Side-chain preferences of a minibinder against ADP-ribose pyrophosphatase

The most distinctive residue of this site on ADP-ribose pyrophosphatase from Rhodobacterales was a loop histidine, set among prolines, tyrosines and an isoleucine. The rest of the site included a run of glycines, several glutamates and a small, partly hydrophobic patch. The binder was a helical minibinder of 83 residues. All structures and effects on binding described here were a prediction model's estimates, and none was measured.

Target sequence: MTFNGAKLALFIGDRLLVIERDAYPHIPYPGHWDFPGGGREGDETPEACALRETEEEVGLVLAEADLVWRRSYERCNGVVWFFVTHLHATRERDIRLGDEGQSWALVQPDWYIGHDLAVPHFAEYLQSYLLHPLTTGGAA

Starting binder: MKNYKKYTKKEEIKIALDFLKILAEDGQITLEEYKKLIREKGPKEAVKELMRLVESNPRIKKIKKEDPDKYEGFLRFLRRYWI

Modelled complex:
Amino acid sequence: MTFNGAKLALFIGDRLLVIERDAYPHIPYPGHWDFPGGGREGDETPEACALRETEEEVGLVLAEADLVWRRSYERCNGVVWFFVTHLHATRERDIRLGDEGQSWALVQPDWYIGHDLAVPHFAEYLQSYLLHPLTTGGAA
Amino acid sequence: MKNYKKYTKKEEIKIALDFLKILAEDGQITLEEYKKLIREKGPKEAVKELMRLVESNPRIKKIKKEDPDKYEGFLRFLRRYWI
């Protein structure tokens, strides 16, 4: 199955890493807060796409094993994958803005979910993750 | 596996605007009409119409054949921004 892109809700400690979308008038959601990620290149997997884009945008090198959540969604121009990872708070020091010059911020997840400039469906996906009762089969 | 030239984000934006300029010059849709389409019909309907026009435009079909890197740059623009 093909896919269009992949996005990563990336936690550093208790905070969520977000990036500002470009404000061009011919794109959807201009100037909104986005997650690391982007469009598929070549024949890469959704995981590879998310990891590649995260490194390109914010300089963080992750492995597929760091991804603790995966869901796919039908969106405007194809399937988009949503992933989650949790990094130790000290990884904030490793953030490096990539060549494409986007702003980033570390925010509380509740701030993102309630924010007027959050991408609405990403706020929904994040909330669904945070409220999901099964972190756990063995742990409960 | 195809390896296309990887344009910068700014170059992808410009490629998309160049394609919209071609569509306008050929009487198909102006940039203002396209912006209105996004605003009034939403991103899904806008990208469907844009692709229909792009795929049928003779000048853009020639670009796809003769400069596939540029055409892929347009497709990457869509993948980057239609989330």

In the starting model, binder L17, L20, I38 and F77 surrounded that histidine, target H26. Binder K6 and R76 formed salt bridges with target E41, while the binder's last residues, Y81, W82 and I83, reached from target I27 across to F122. Each variant was made from the running best and compared with it. Substitutions came in pairs, so any blame or credit given to one of them is an inference.

T8→S + I13→N ranked far better than the start. On the binder's first helix, I13 had simply rested against target Y24. Asparagine kept that contact and added a hydrogen bond to target H26, a plausible gain because an amide can pair with a histidine ring nitrogen and isoleucine cannot. Binder S8, in the preceding loop, only grazed target E100, and binder Y81 gained packing against target D22 and Y24. Both substitutions were carried forward.

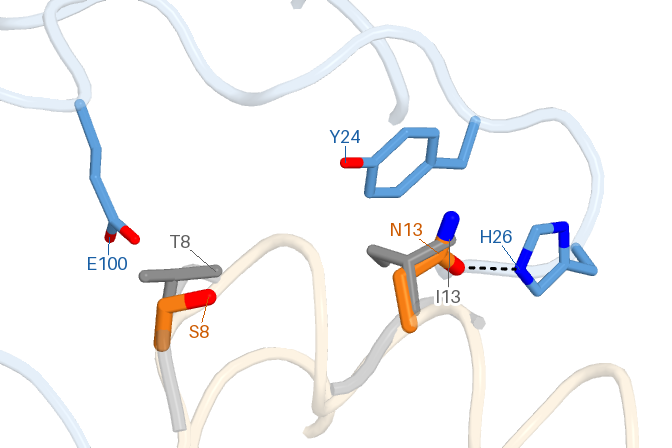
Binder I13→N and T8→S with target Y24, H26 and E100, showing old side chains in gray, new ones in orange and target residues in blue. Dashes in these pictures mark polar contacts in a single prediction; the discussion ignores those that don't recur across predictions.

S8→A + N13→E was predicted to be strongly deleterious. Glutamate still lay against target Y24 and hydrogen-bonded to H26, and alanine brushed target E100 as serine had, so the local contacts explained little. Binder M1 and K6 did lose packing along target R40, E41 and G42. Adding negative charge opposite an acidic site may have hurt, as may removing the serine hydroxyl.

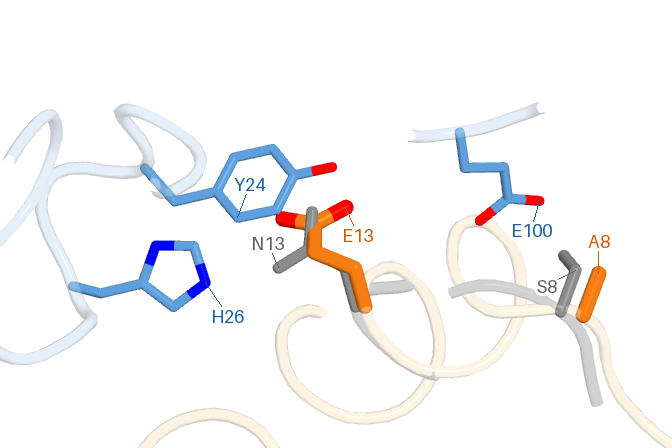
Binder N13→E and S8→A with target Y24, H26 and E100.

M1→T + S8→Y ranked far worse than the running best. The binder's N-terminal methionine had lain along target R40, G42 and D43, with a backbone hydrogen bond to D43. Neither the shorter threonine nor the new tyrosine found a lasting partner, and the salt bridge from binder R76 to target E41 disappeared. The long methionine had probably helped hold the binder against this target loop.

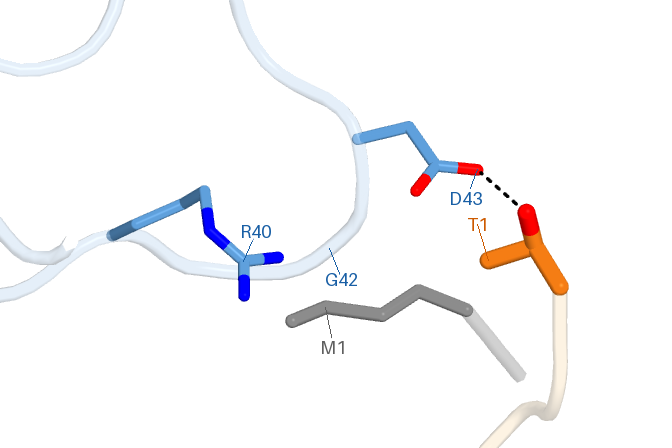
Binder M1→T with target R40, G42 and D43.

The pair L17→T + F77→R was computed to be highly unfavorable. Binder L17 and F77, from the first and fifth helices, had converged on target H26, with F77 also covering target I27. The variant could not be placed reliably on the target, leaving its contacts unknown. A small polar group and a charged one were presumably poor replacements for that hydrophobic surface.

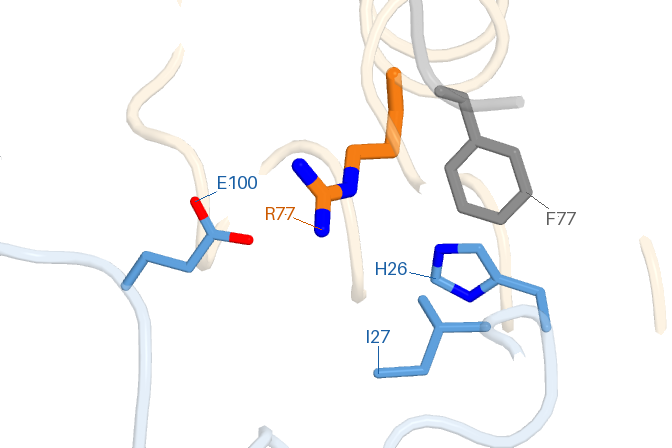
Binder F77→R with target H26, I27 and E100.

F77→L + Y81→E ranked worse. Leucine hardly reached target H26 and no longer met I27. Glutamate at binder position 81 kept the backbone hydrogen bond to target R21 and added a salt bridge to it, but gave up the tyrosine's packing on target D22 and Y24. It also put a negative charge beside D22, formerly a hydrogen-bond partner. The new ion pair apparently could not make up for the lost aromatic rings.

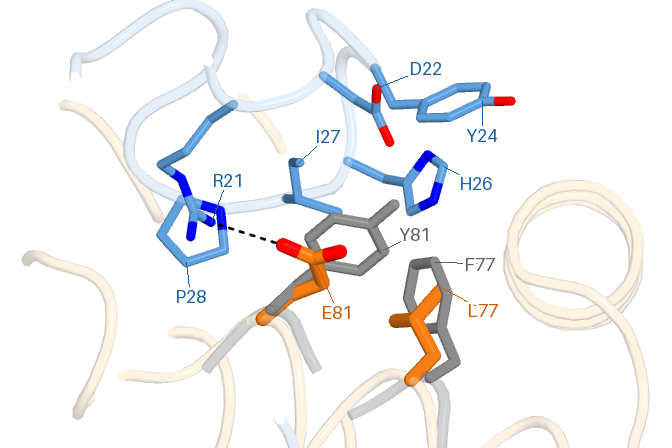
Binder Y81→E and F77→L with target R21, D22, Y24, H26 and I27.

L78→I + R80→V, both in the fifth helix, was predicted to be markedly deleterious. Isoleucine sat more closely against target N77, and valine skimmed target G39 just as arginine had. The clearer change was at binder K9, which left target D22 and the E100 backbone and paired with target E57. Beta-branched residues tend to suit helices poorly, which might have contributed, but the contacts did not settle the cause.

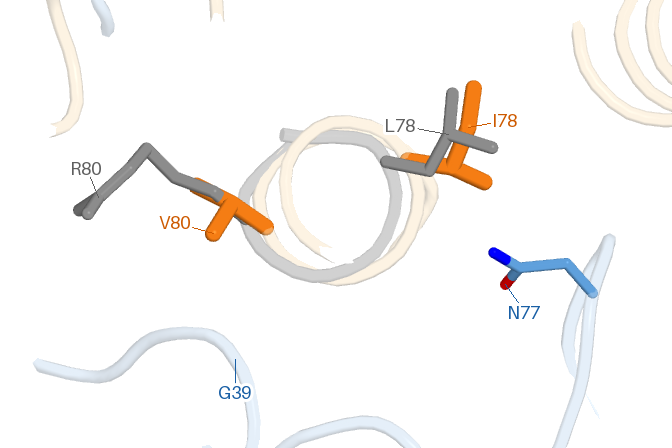
Binder L78→I and R80→V with target G39 and N77.

K10→R + R80→V ranked far worse and gave no dependable binding geometry. Binder K10 had only brushed target Y24 and E100, and binder R80 had made little contact, so lost interactions offered no ready explanation. The valine shared with the previous variant was a reasonable suspect, although it was never tested alone.

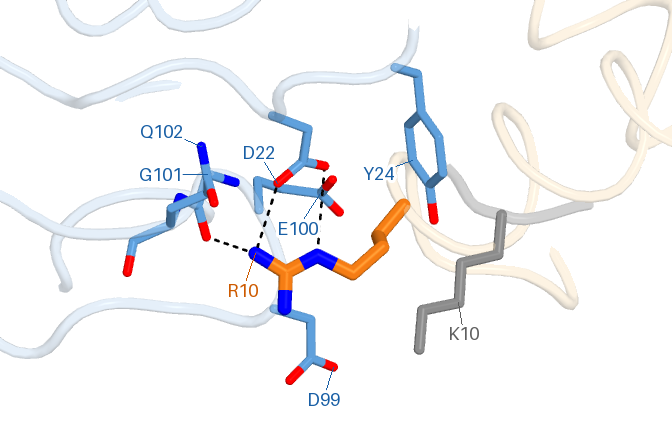
Binder K10→R with target D22, Y24, D99 and E100.

K10→Y + L17→Y was computed to be unfavorable. Locally it looked like a gain: binder Y10 settled against target E100, and binder Y17 kept leucine's contact with target H26 while adding a hydrogen bond. Elsewhere, binder M1 lost its packing on target R40, as did binder K9 on target D22. The bulkier rings may have nudged the first helix, and an extra bond to the histidine was evidently no guarantee of improvement.

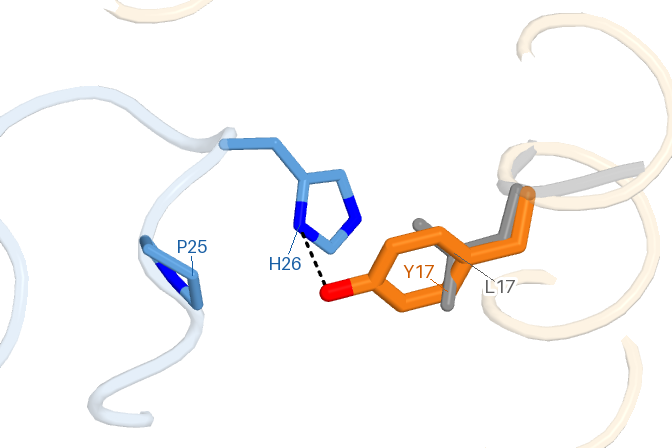
Binder L17→Y with target P25 and H26.

With R79→W + R80→P, the design ranked far worse. Binder R79 had rested on target N4 and hydrogen-bonded to the backbone of target R40, and the variant had no trustworthy placement to compare with that. Proline lacks the backbone NH that a helix relies on, so it probably disturbed the fifth helix just ahead of the binder's C-terminal contacts. The bulky tryptophan may have added to the cost.

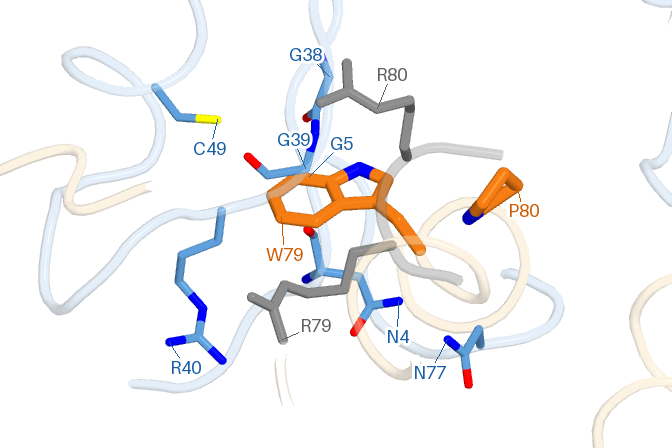
Binder R79→W and R80→P, laid onto the earlier design's pose, with target N4, G38, G39, R40 and N77.

E55→K + I83→P was predicted to be deleterious. Binder position 55, in the third helix, had no regular contact with the target in either form. At the C-terminus, proline preserved the backbone hydrogen bond to target H121 and the packing on R21 and F122, but traded target K7 and V119 for Y29 and H121. Isoleucine may have filled this patch better, though the charge reversal could also have acted within the binder.

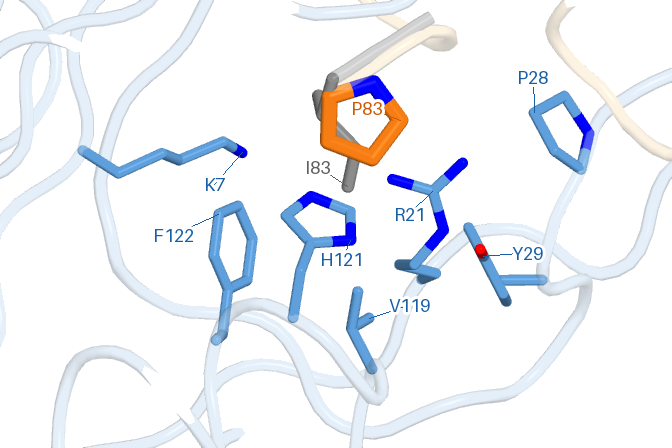
Binder I83→P with target K7, R21, Y29, V119, H121 and F122.

Y81→Q + I83→N was computed to be very unfavorable, and the model did not settle on a complex. Binder Y81 had covered target Y24 and I27, while binder I83 had reached target V119 and F122. Smaller, polar amides would offer those surfaces little hydrophobic contact, which likely loosened the binder's C-terminal end.

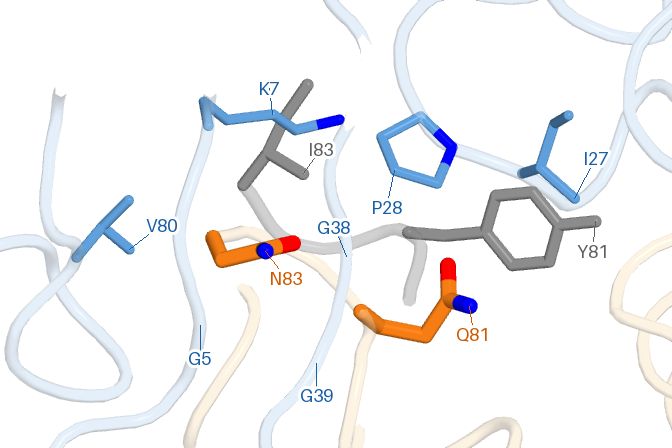
Binder I83→N and Y81→Q with target K7, I27, P28, G38 and G39.

K6→V + Y81→R ranked far worse, with the binder's position left uncertain. In the binder's N-terminal loop, K6 had formed salt bridges with target E41 and E56, which valine cannot do. Arginine in place of binder Y81 would also remove the ring and bring a positive charge near target R21. Either change could have been responsible.

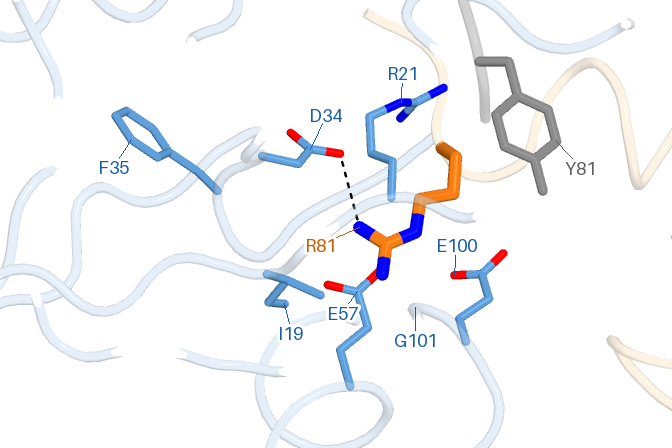
Binder Y81→R with target R21, D34, F35, E57 and E100.

L17→F + L78→A was predicted to be severely deleterious, and no reliable complex emerged. Binder L17 had fitted against target H26, where a larger ring may have been awkward, as the earlier tyrosine also suggested. Binder L78 had scarcely met target N77, so any harm from alanine more likely arose in the binder's own packing.

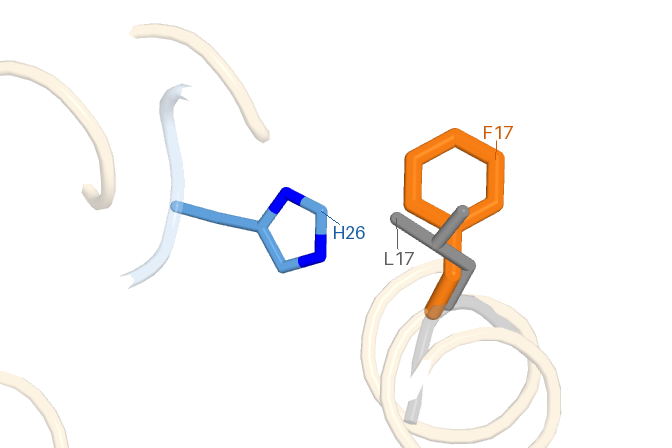
Binder L17→F, laid onto the earlier design's pose, with target H26.

K6→R + K35→A was computed to be favorable. Arginine retained the salt bridges to target E41 and E56, along with the proximity to positively charged R52. Alanine, in the binder's second helix, still touched target P25, suggesting that a long, charged chain was unnecessary there. Binder L31 gained contact with target H26, and binder P43 with target Y29, so the histidine loop may have been seated more snugly. This variant became the running best.

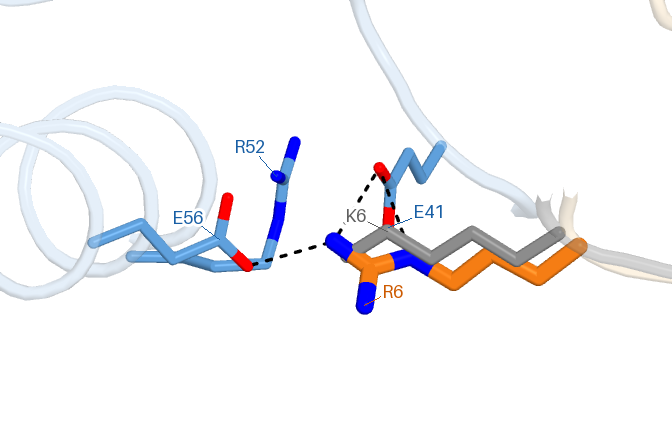
Binder K6→R with target E41, R52 and E56.

V47→L + R80→Y was predicted to be beneficial. Binder R80 had only skirted target G39 and E53, whereas tyrosine lay on target G38 and hydrogen-bonded to E57. Glycine leaves the backbone exposed, which plausibly suited a flat ring with a polar tip. In the third helix, leucine extended valine's contact with target C76 to N77. Binder K9 also switched its salt bridge from target D22 to E53. Both substitutions were kept in the running best.

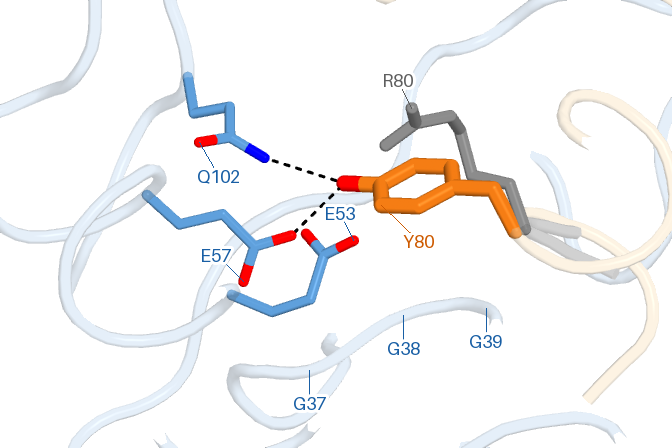
Binder R80→Y with target G37, G38, G39, E53 and E57.

R76→S + Y81→D ranked far worse than that design. Serine lost the salt bridge from binder R76 to target E41. Aspartate kept only the backbone hydrogen bond to target R21, giving up the tyrosine's contacts with target D22, Y24 and I27. Binder K5 took over from R6 in pairing with target E41, and binder Y80 lost its bond to target E57. Both new side chains were probably too short, and their net negative shift poorly matched to the site.

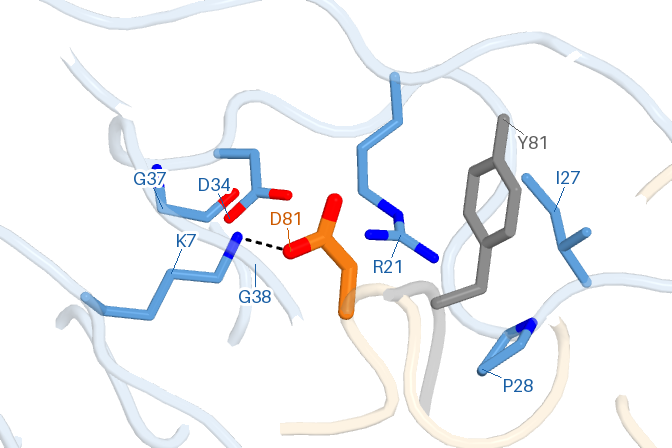
Binder Y81→D with target K7, R21, I27, P28 and D34.

F77→T + Y81→F was computed to be strongly unfavorable. Threonine lost touch with target H26 and I27. Phenylalanine at binder position 81 lay on target I27 and P28, without the hydrogen bonds to R21 and D22 or the contact with Y24, and binder Y80 again parted from target E57. The tyrosine hydroxyl may therefore have helped position the ring, although losing binder F77 could account for much of the drop.

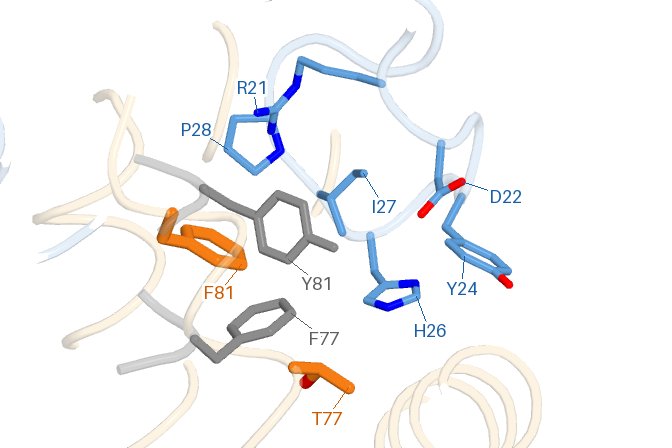
Binder Y81→F and F77→T with target R21, D22, Y24, H26, I27 and P28.

The best design overall carried K6→R + T8→S + I13→N + K35→A + V47→L + R80→Y. It ranked far better than the start, and its interface was predicted with confidence.

Final binder: MKNYKRYSKKEENKIALDFLKILAEDGQITLEEYAKLIREKGPKEALKELMRLVESNPRIKKIKKEDPDKYEGFLRFLRYYWI

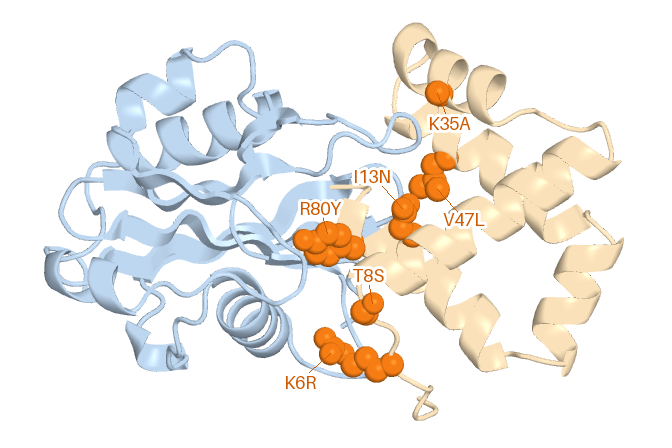
The whole final complex, with the target in pale blue, the binder in pale orange and side chains that differ from the start as orange spheres.

Taken together, the predictions favored a hydrophobic cradle for target H26 and I27, with leucine at binder position 17 and phenylalanine at 77, plus a neutral hydrogen-bonding asparagine at 13. Alanine sufficed at binder position 35, and leucine at 47 covered target C76 and N77. At the binder's C-terminal end, they favored tyrosine at 80 against target G38 and E57, tyrosine at 81 against target D22, Y24 and I27, and isoleucine at 83 against target V119 and F122. Around target E41, they preferred long, positive side chains at binder positions 6 and 76, with methionine at position 1 nearby.

With the caveat that no substitution was tested alone, the predictions argued against acids at binder positions 13 and 81, aromatic rings at 17, smaller or charged residues at 77, valine or proline at 80, and proline or asparagine at 83. Every variant that replaced binder Y81 ranked worse, even the one that kept a ring there.